# Mutating a minibinder against a Methanospirillum HEPN domain-containing protein

The starting design is a three-helix minibinder of 72 residues, modelled against a HEPN domain-containing protein from Methanospirillum.

Target: MKAEQWFNRADHELAVAQELLNAGSLLWAVSYAHRALEYTLEGLIVWRTGERPERGTPLCDLHHAVRSYIPETLNQPITDLADISRIAWQSNLSAEDITFLTENHAQTLIDESKSVLSWVGNEWEKEQSMHSGEGTS

Starting binder: MLTPEEQIYISQLRVARRFFEPLDFIEEQGADNEEVVDAARDFLKSYLPDDPVGGITEPTVRIIADHLRELA

Structure prediction before any mutation:
Amino acid sequence: MKAEQWFNRADHELAVAQELLNAGSLLWAVSYAHRALEYTLEGLIVWRTGERPERGTPLCDLHHAVRSYIPETLNQPITDLADISRIAWQSNLSAEDITFLTENHAQTLIDESKSVLSWVGNEWEKEQSMHSGEGTS
Amino acid sequence: MLTPEEQIYISQLRVARRFFEPLDFIEEQGADNEEVVDAARDFLKSYLPDDPVGGITEPTVRIIADHLRELA
Repeated sequence: MKAEQWFNRADHELAVAQELLNAGSLLWAVSYAHRALEYTLEGLIVWRTGERPERGTPLCDLHHAVRSYIPETLNQPITDLADISRIAWQSNLSAEDITFLTENHAQTLIDESKSVLSWVGNEWEKEQSMHSGEGTS
Repeated sequence: MLTPEEQIYISQLRVARRFFEPLDFIEEQGADNEEVVDAARDFLKSYLPDDPVGGITEPTVRIIADHLRELA
């Protein structure tokens, strides 16, 4: 799969996330936003390294793999979404680990996933513009 | 100690997070988009009638199903 297909899929998942939030389905909205961010980072890894991440790679590990390719300002958005999957995978939970999602929090997570995709997509399109002359001699 | 509400919340989060696992698996086996939609529908149906653990409502199922059909 080419990197553009990953970014297009992430954009579709974010549209679903927003629809789910508008319908009051907070956990599903955030799960789709998290999925979109996985696609965004997987696409970035494929683009920059030529290698596909192993299926099921945690978001925090995808984040580590792209750290040198993204600006520091994107680290917090990615961390915010990665915290959701950490809670879902913990085997021993205490009440202190549980924070119920609100509509505002879910919207923030969707917006953060969108901001990462927007930055990565902009960089991808800049690269395509530089290659627009490849068909010339 | 988790309250009943906290236990339900965590279960719902886990369902919503794990939804994509079976879909990813069959896509790697070469499933087409129609097969992916059918698998998603089957997964969602397992939680619909009487199981609050999944946290899946009829509007949620419809939104997901419509979006999957758009990809097909």

Helix 1 of the binder runs from the target's loop around I98 and F100, past L27 and A88, to Y32 and R35. Helix 3 lies along target H12, V16 and L20, and target W28 meets all three helices.

All structures and changes in binding described here are predicted, not measured. Each variant is compared with its parent, the best design so far. Mutated residues always belong to the binder, and their contact partners to the target.

## Y9->I + R17->G + I56->Y

Y9 rests on target L27, I98 and F100 and hydrogen-bonds to the T99 and L101 backbone. R17 engages H34, A88 and E38, and I56 touches W28. The variant ranks far worse, with no reliable pose. Removing two well-connected side chains is a plausible cause.

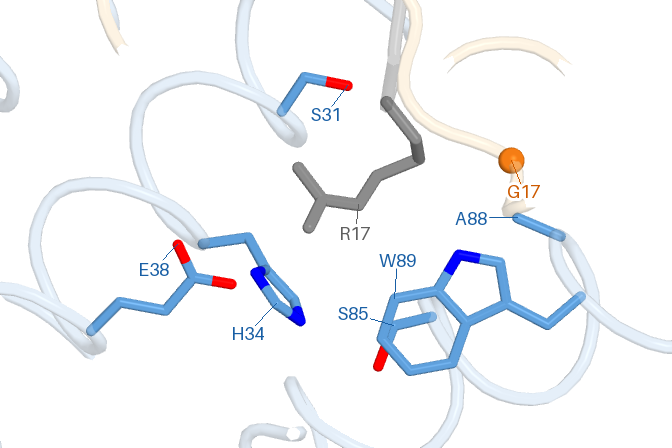
R17->G overlaid on the parent's pose near target H34, E38 and A88, with the old side chain gray, the new orange and target residues blue. Only one of the repeated predictions is pictured each time, with dashes for its possible hydrogen bonds; a bond that most other predictions lack is treated as absent in the text.

## L2->V + F20->L + E28->M

L2 contacts target S94 and A95, F20 lies against Y32 and R35, and E28 grazes R55. The combination is computed to be highly unfavorable. No dependable pose emerges, so contacts cannot explain the result.

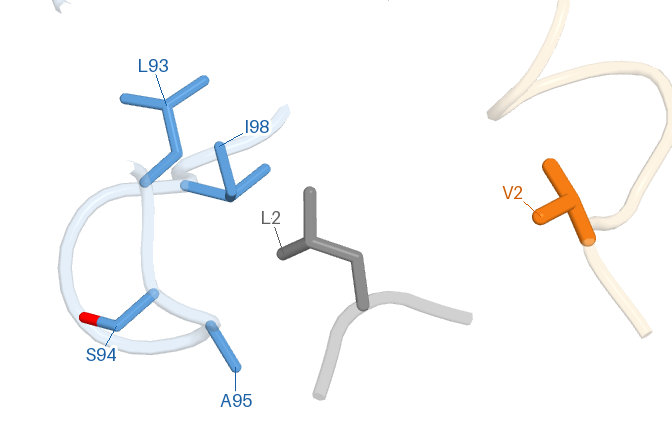
L2->V overlaid on the parent's pose beside target S94 and A95.

## R17->F

R17 hydrogen-bonds to target H34, touches A88 and forms a salt bridge with E38. Phenylalanine is predicted to strengthen binding, and this variant becomes the parent. Its ring nestles among V30, S31, H34, I84, S85, A88 and W89. Filling this largely nonpolar pocket apparently outweighs the lost polar bonds.

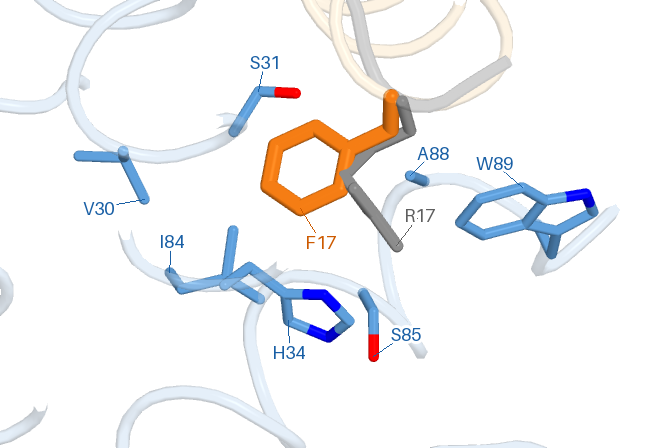
R17->F among target V30, H34, I84 and W89.

## E6->Q + Q12->E + F17->R

E6 lies against target A95, I98 and F100, Q12 brushes L27, and F17 fills its pocket. This variant ranks worse. Q6 hydrogen-bonds to the A95 backbone and E12 leans on L27, while R17 regains E38 but abandons the pocket, probably the main cost.

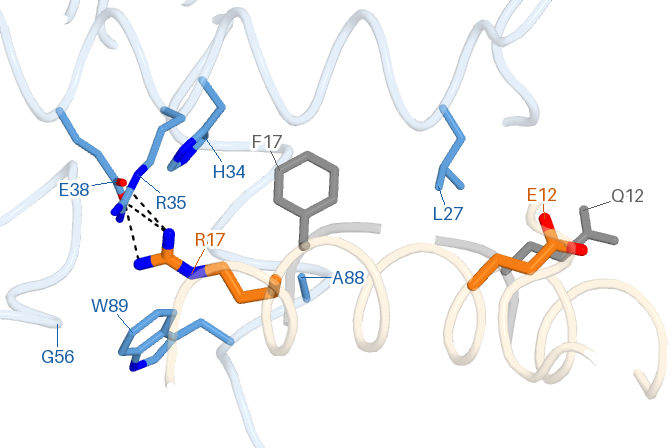
F17->R and Q12->E near target L27, E38 and W89.

## L2->A + E28->K + I64->V

L2 touches target S94 and A95, E28 skims R55, and I64 contacts W28 and Y32. Predicted binding is essentially unchanged, and the parent stays. A2 makes little contact, K28 pairs with E54, and V64 retains both aromatic partners. These positions seem tolerant, though effects could cancel.

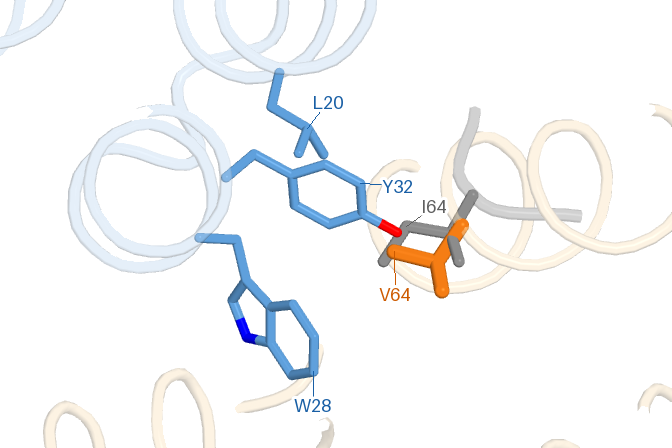
I64->V beside target L20, W28 and Y32.

## L2->I

L2 sits in the binder's opening loop against target S94 and A95. Isoleucine ranks about the same and is not adopted. It shifts to L93 and S94, apparently an even exchange.

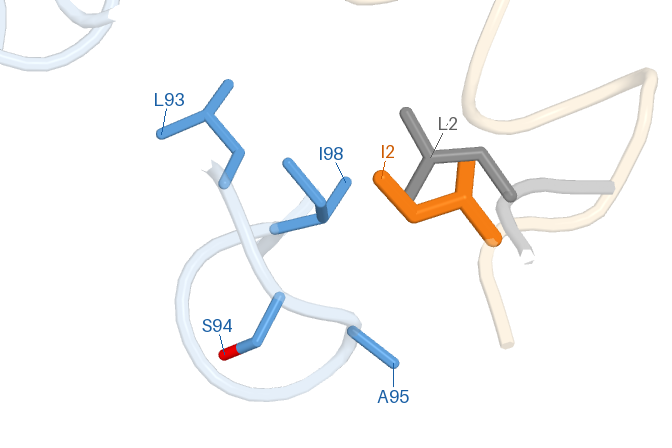
L2->I near target L93, S94 and A95.

## E21->R

E21, on helix 1, scarcely reaches target W89. Reversing its charge is computed to be neutral, leaving the parent in place. Arginine is equally peripheral, which probably explains the indifference.

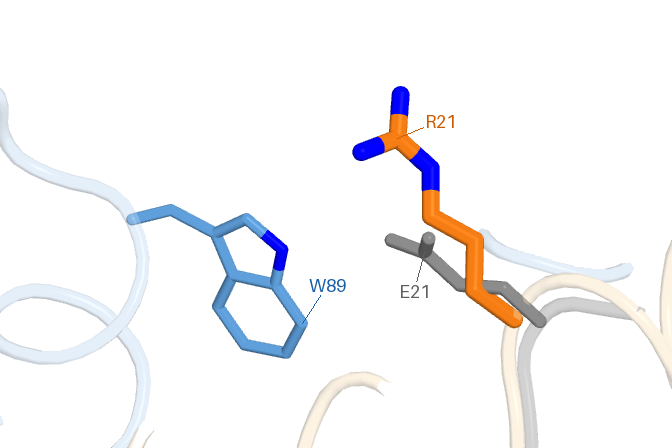
E21->R beside target W89.

## F17->R + R18->Q + F19->L

F17 occupies the pocket, R18 rests on target W89, and F19 on W28. Together the mutations are predicted to weaken binding greatly. R17 bonds to H34 and E38 but loses most pocket contacts, Q18 hardly reaches W89, and L19 keeps W28. Binder Y9 and A16 also lose hydrogen bonds, suggesting that helix 1 sits less snugly.

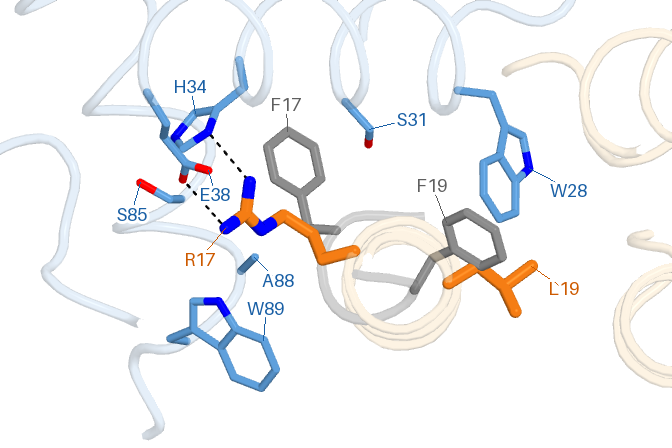
F17->R and F19->L near target W28, H34 and W89.

## Y9->H + F20->M + E28->L

Y9 spans target L27 and the I98 to L101 loop, F20 covers S31, Y32 and R35, and E28 grazes R55. The change is computed to be unfavorable. M20 keeps its partners and L28 has none, while H9 loses I98 and the L101 hydrogen bond. The smaller ring may fall short of the loop.

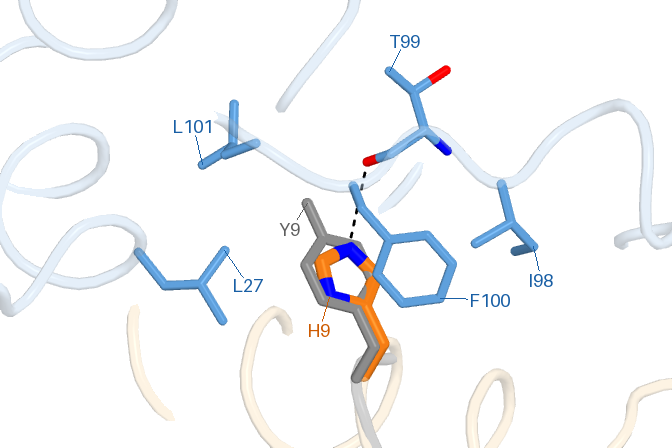
Y9->H against target L27, I98, F100 and L101.

## A16->Y + F20->Y + E21->V

A16 sits close against target L27, W28 and S31, F20 contacts S31, Y32 and R35, and E21 brushes W89. The variant ranks far below its parent and has no trustworthy pose. Tyrosine may be too bulky for the alanine's space, though that mutation is not isolated.

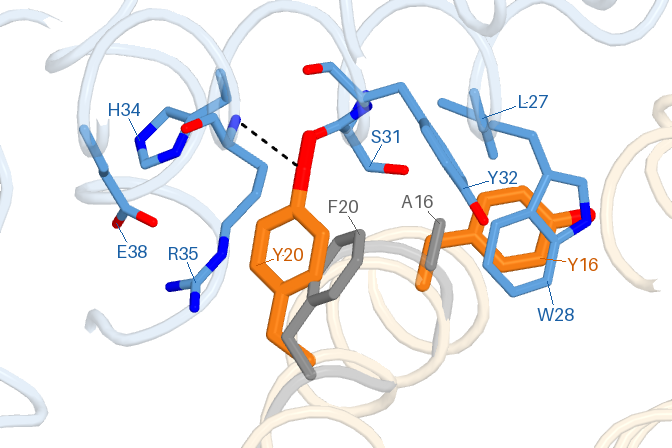
F20->Y and A16->Y near target W28, S31 and Y32.

## R18->P

R18 leans on target W89 from within helix 1. Proline is predicted to weaken binding sharply, and the complex cannot be modelled with confidence. Lacking a backbone NH, proline probably distorts the helix beside F17.

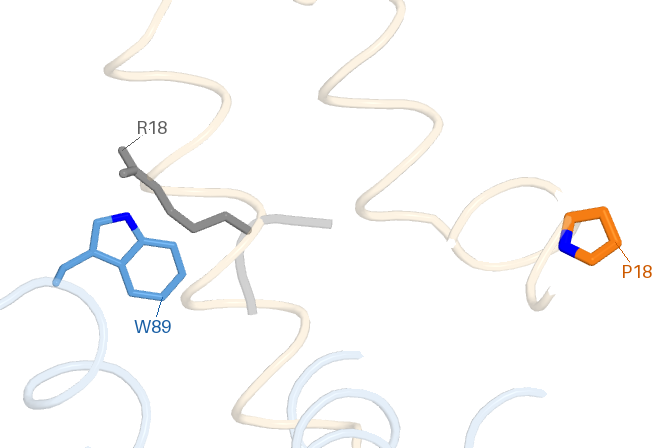
R18->P overlaid on the parent's pose near target W89.

## F25->A + D66->R + H67->R

F25 and D66 have no persistent partners, while H67 hydrogen-bonds to target H12 and touches V16. This variant ranks better and becomes the parent. Both arginines form salt bridges with E19, and R67 also lies along A15 and V16; A25 stays out of contact. Charge complementarity on helix 3 is the likely gain, although the mutations are not tested separately.

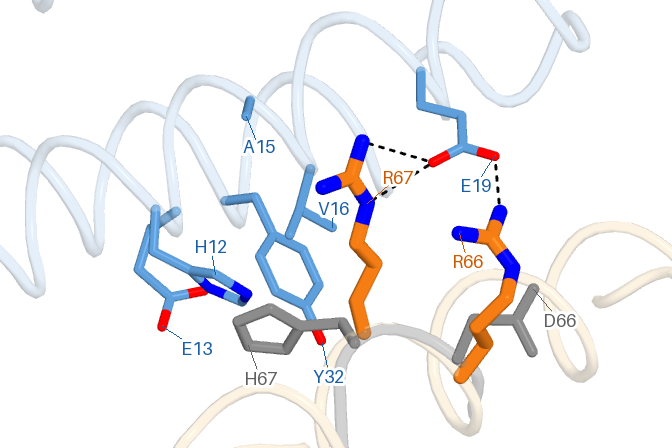
H67->R and D66->R near target H12, V16 and E19.

## P59->R

P59, on helix 3, makes no lasting target contact. Arginine leaves predicted binding about level and is not kept. It reaches A23, a small contact that seems to add little.

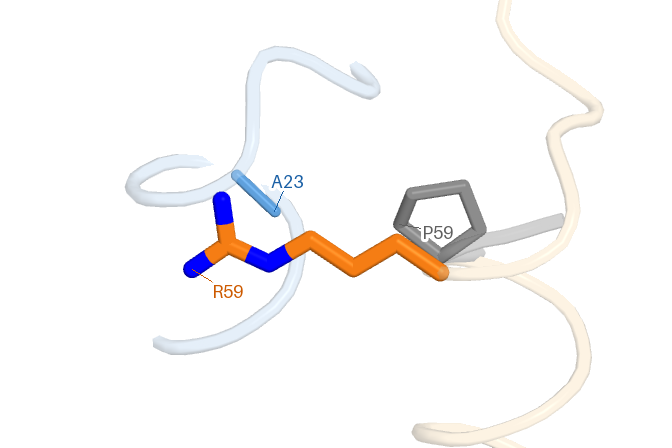
P59->R beside target A23.

## E6->Q + R18->N + I56->V

E6 touches target I98 and F100, R18 contacts W89 and the A88 backbone, and I56 meets W28. The set is computed to be favorable and is carried forward. Q6 hydrogen-bonds to the A95 backbone, N18 to W89, and V56 keeps W28. Binder E21 and E28 also gain salt bridges with R55. These polar contacts may share the credit, but E6->Q earlier appeared in a variant that ranked worse.

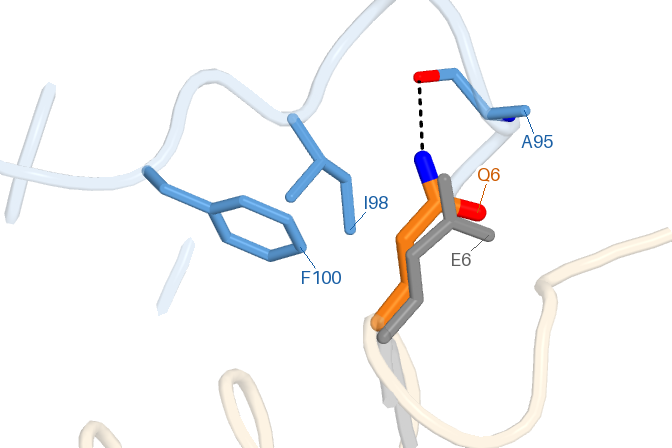
E6->Q near target A95, I98 and F100.

## F20->E + D24->T + E28->M

F20 covers target S31, Y32 and R35, while D24 and E28 form salt bridges with R35 and R55, respectively. A large loss of binding is predicted. E20 pairs with R35 but gives up S31 and Y32, and T24 and M28 disengage. One new salt bridge seemingly cannot replace the ring and both acids.

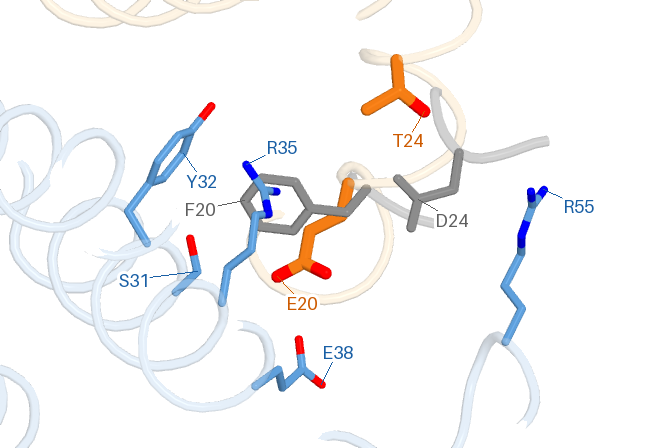
F20->E and D24->T near target Y32, R35 and R55.

## F17->Y + F19->M + R67->M

F17 fills the pocket, F19 touches target W28 and Y32, and R67 pairs with E19. The result ranks much worse. Y17 loses V30, I84 and W89, M19 loses Y32, and M67 cannot form the salt bridge. The pocket may lack room for a hydroxyl, though any of these losses could contribute.

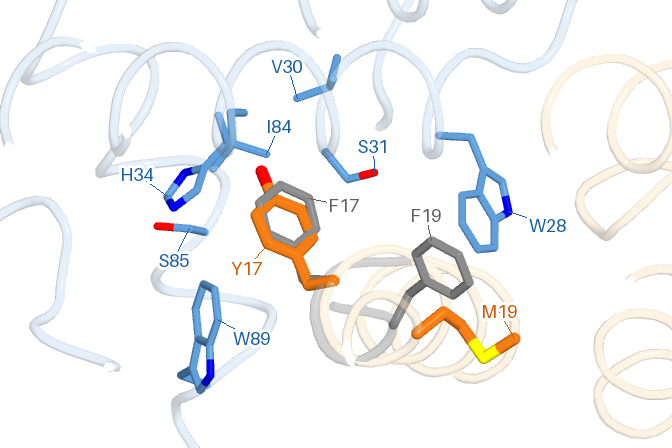
F17->Y and F19->M near target W28, V30, I84 and W89.

## A16->H + F20->V + R67->M

A16 abuts target L27 and W28, F20 lies on S31, Y32 and R35, and R67 reaches E19. These mutations are computed to be strongly unfavorable, and no credible pose results. Crowding at position 16 is again possible, compounded by a lost ring and charge.

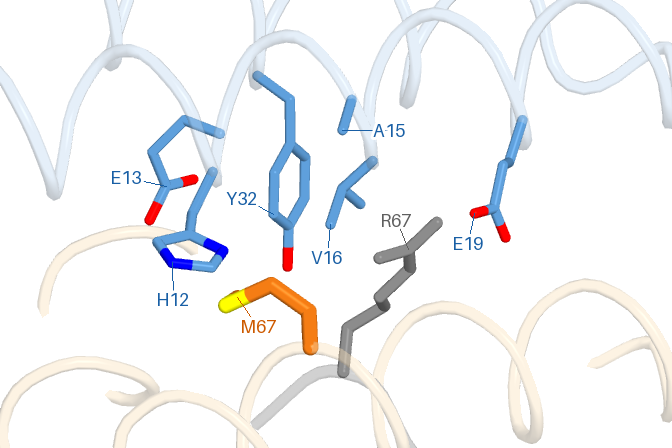
R67->M near target H12, V16 and E19.

## I10->V + F17->R + R67->H

I10 contacts target L93 and I98, F17 occupies the pocket, and R67 pairs with E19. Binding is predicted to weaken markedly. V10 keeps its partners, but R17 touches only W89 and H67 trades the salt bridge for a hydrogen bond. Binder D24 also approaches the like-charged E38. The vacated pocket is probably a major cost.

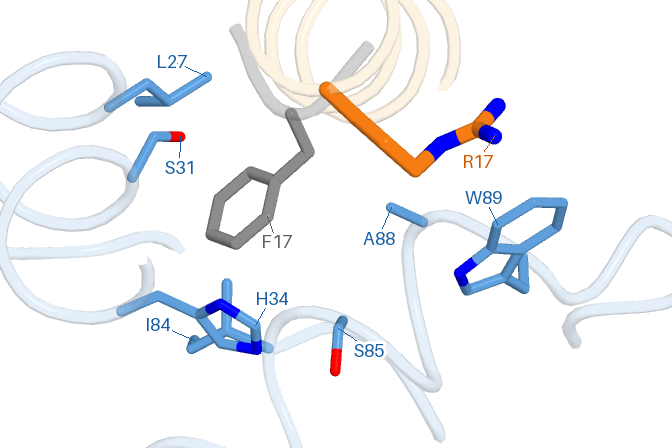
F17->R near target H34, I84 and W89.

## What the predictions favor

The best design combines E6->Q + R17->F + R18->N + F25->A + I56->V + D66->R + H67->R. It ranks far better than the start, with a confidently predicted interface.

Final binder: MLTPEQQIYISQLRVAFNFFEPLDAIEEQGADNEEVVDAARDFLKSYLPDDPVGGVTEPTVRIIARRLRELA

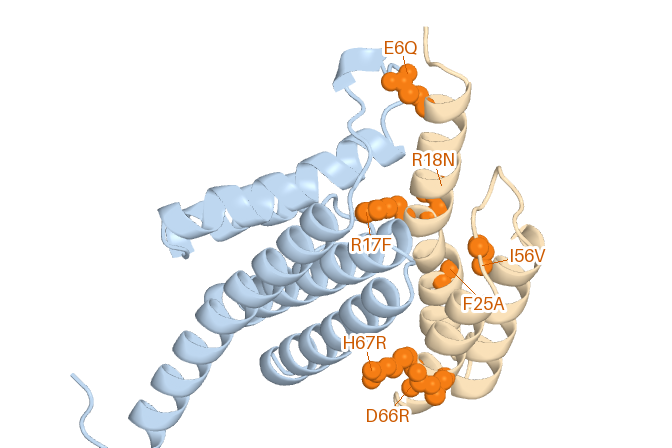
The final complex, with the target pale blue, the binder pale orange and side chains that differ from the start as orange spheres.

The clearest preference is for phenylalanine at binder position 17, in the pocket lined by target V30, I84 and W89. Mutations tested only in combination suggest keeping tyrosine at 9 for the I98 to L101 loop, a small residue at 16, and phenylalanines at 19 and 20 around W28 and Y32.

Around this core, the predictions favor complementary charge: arginines at binder positions 66 and 67 facing target E19, and acids at 24 and 28 facing R35 and R55. Glutamine at 6 and asparagine at 18 supply modelled hydrogen bonds, while positions 2, 21 and 59 tolerated some substitution in the parents tested.

The predictions argue against proline within helix 1 and arginine at 17 and, less certainly, against bulk at 16 or giving up the aromatic rings at 9 and 20.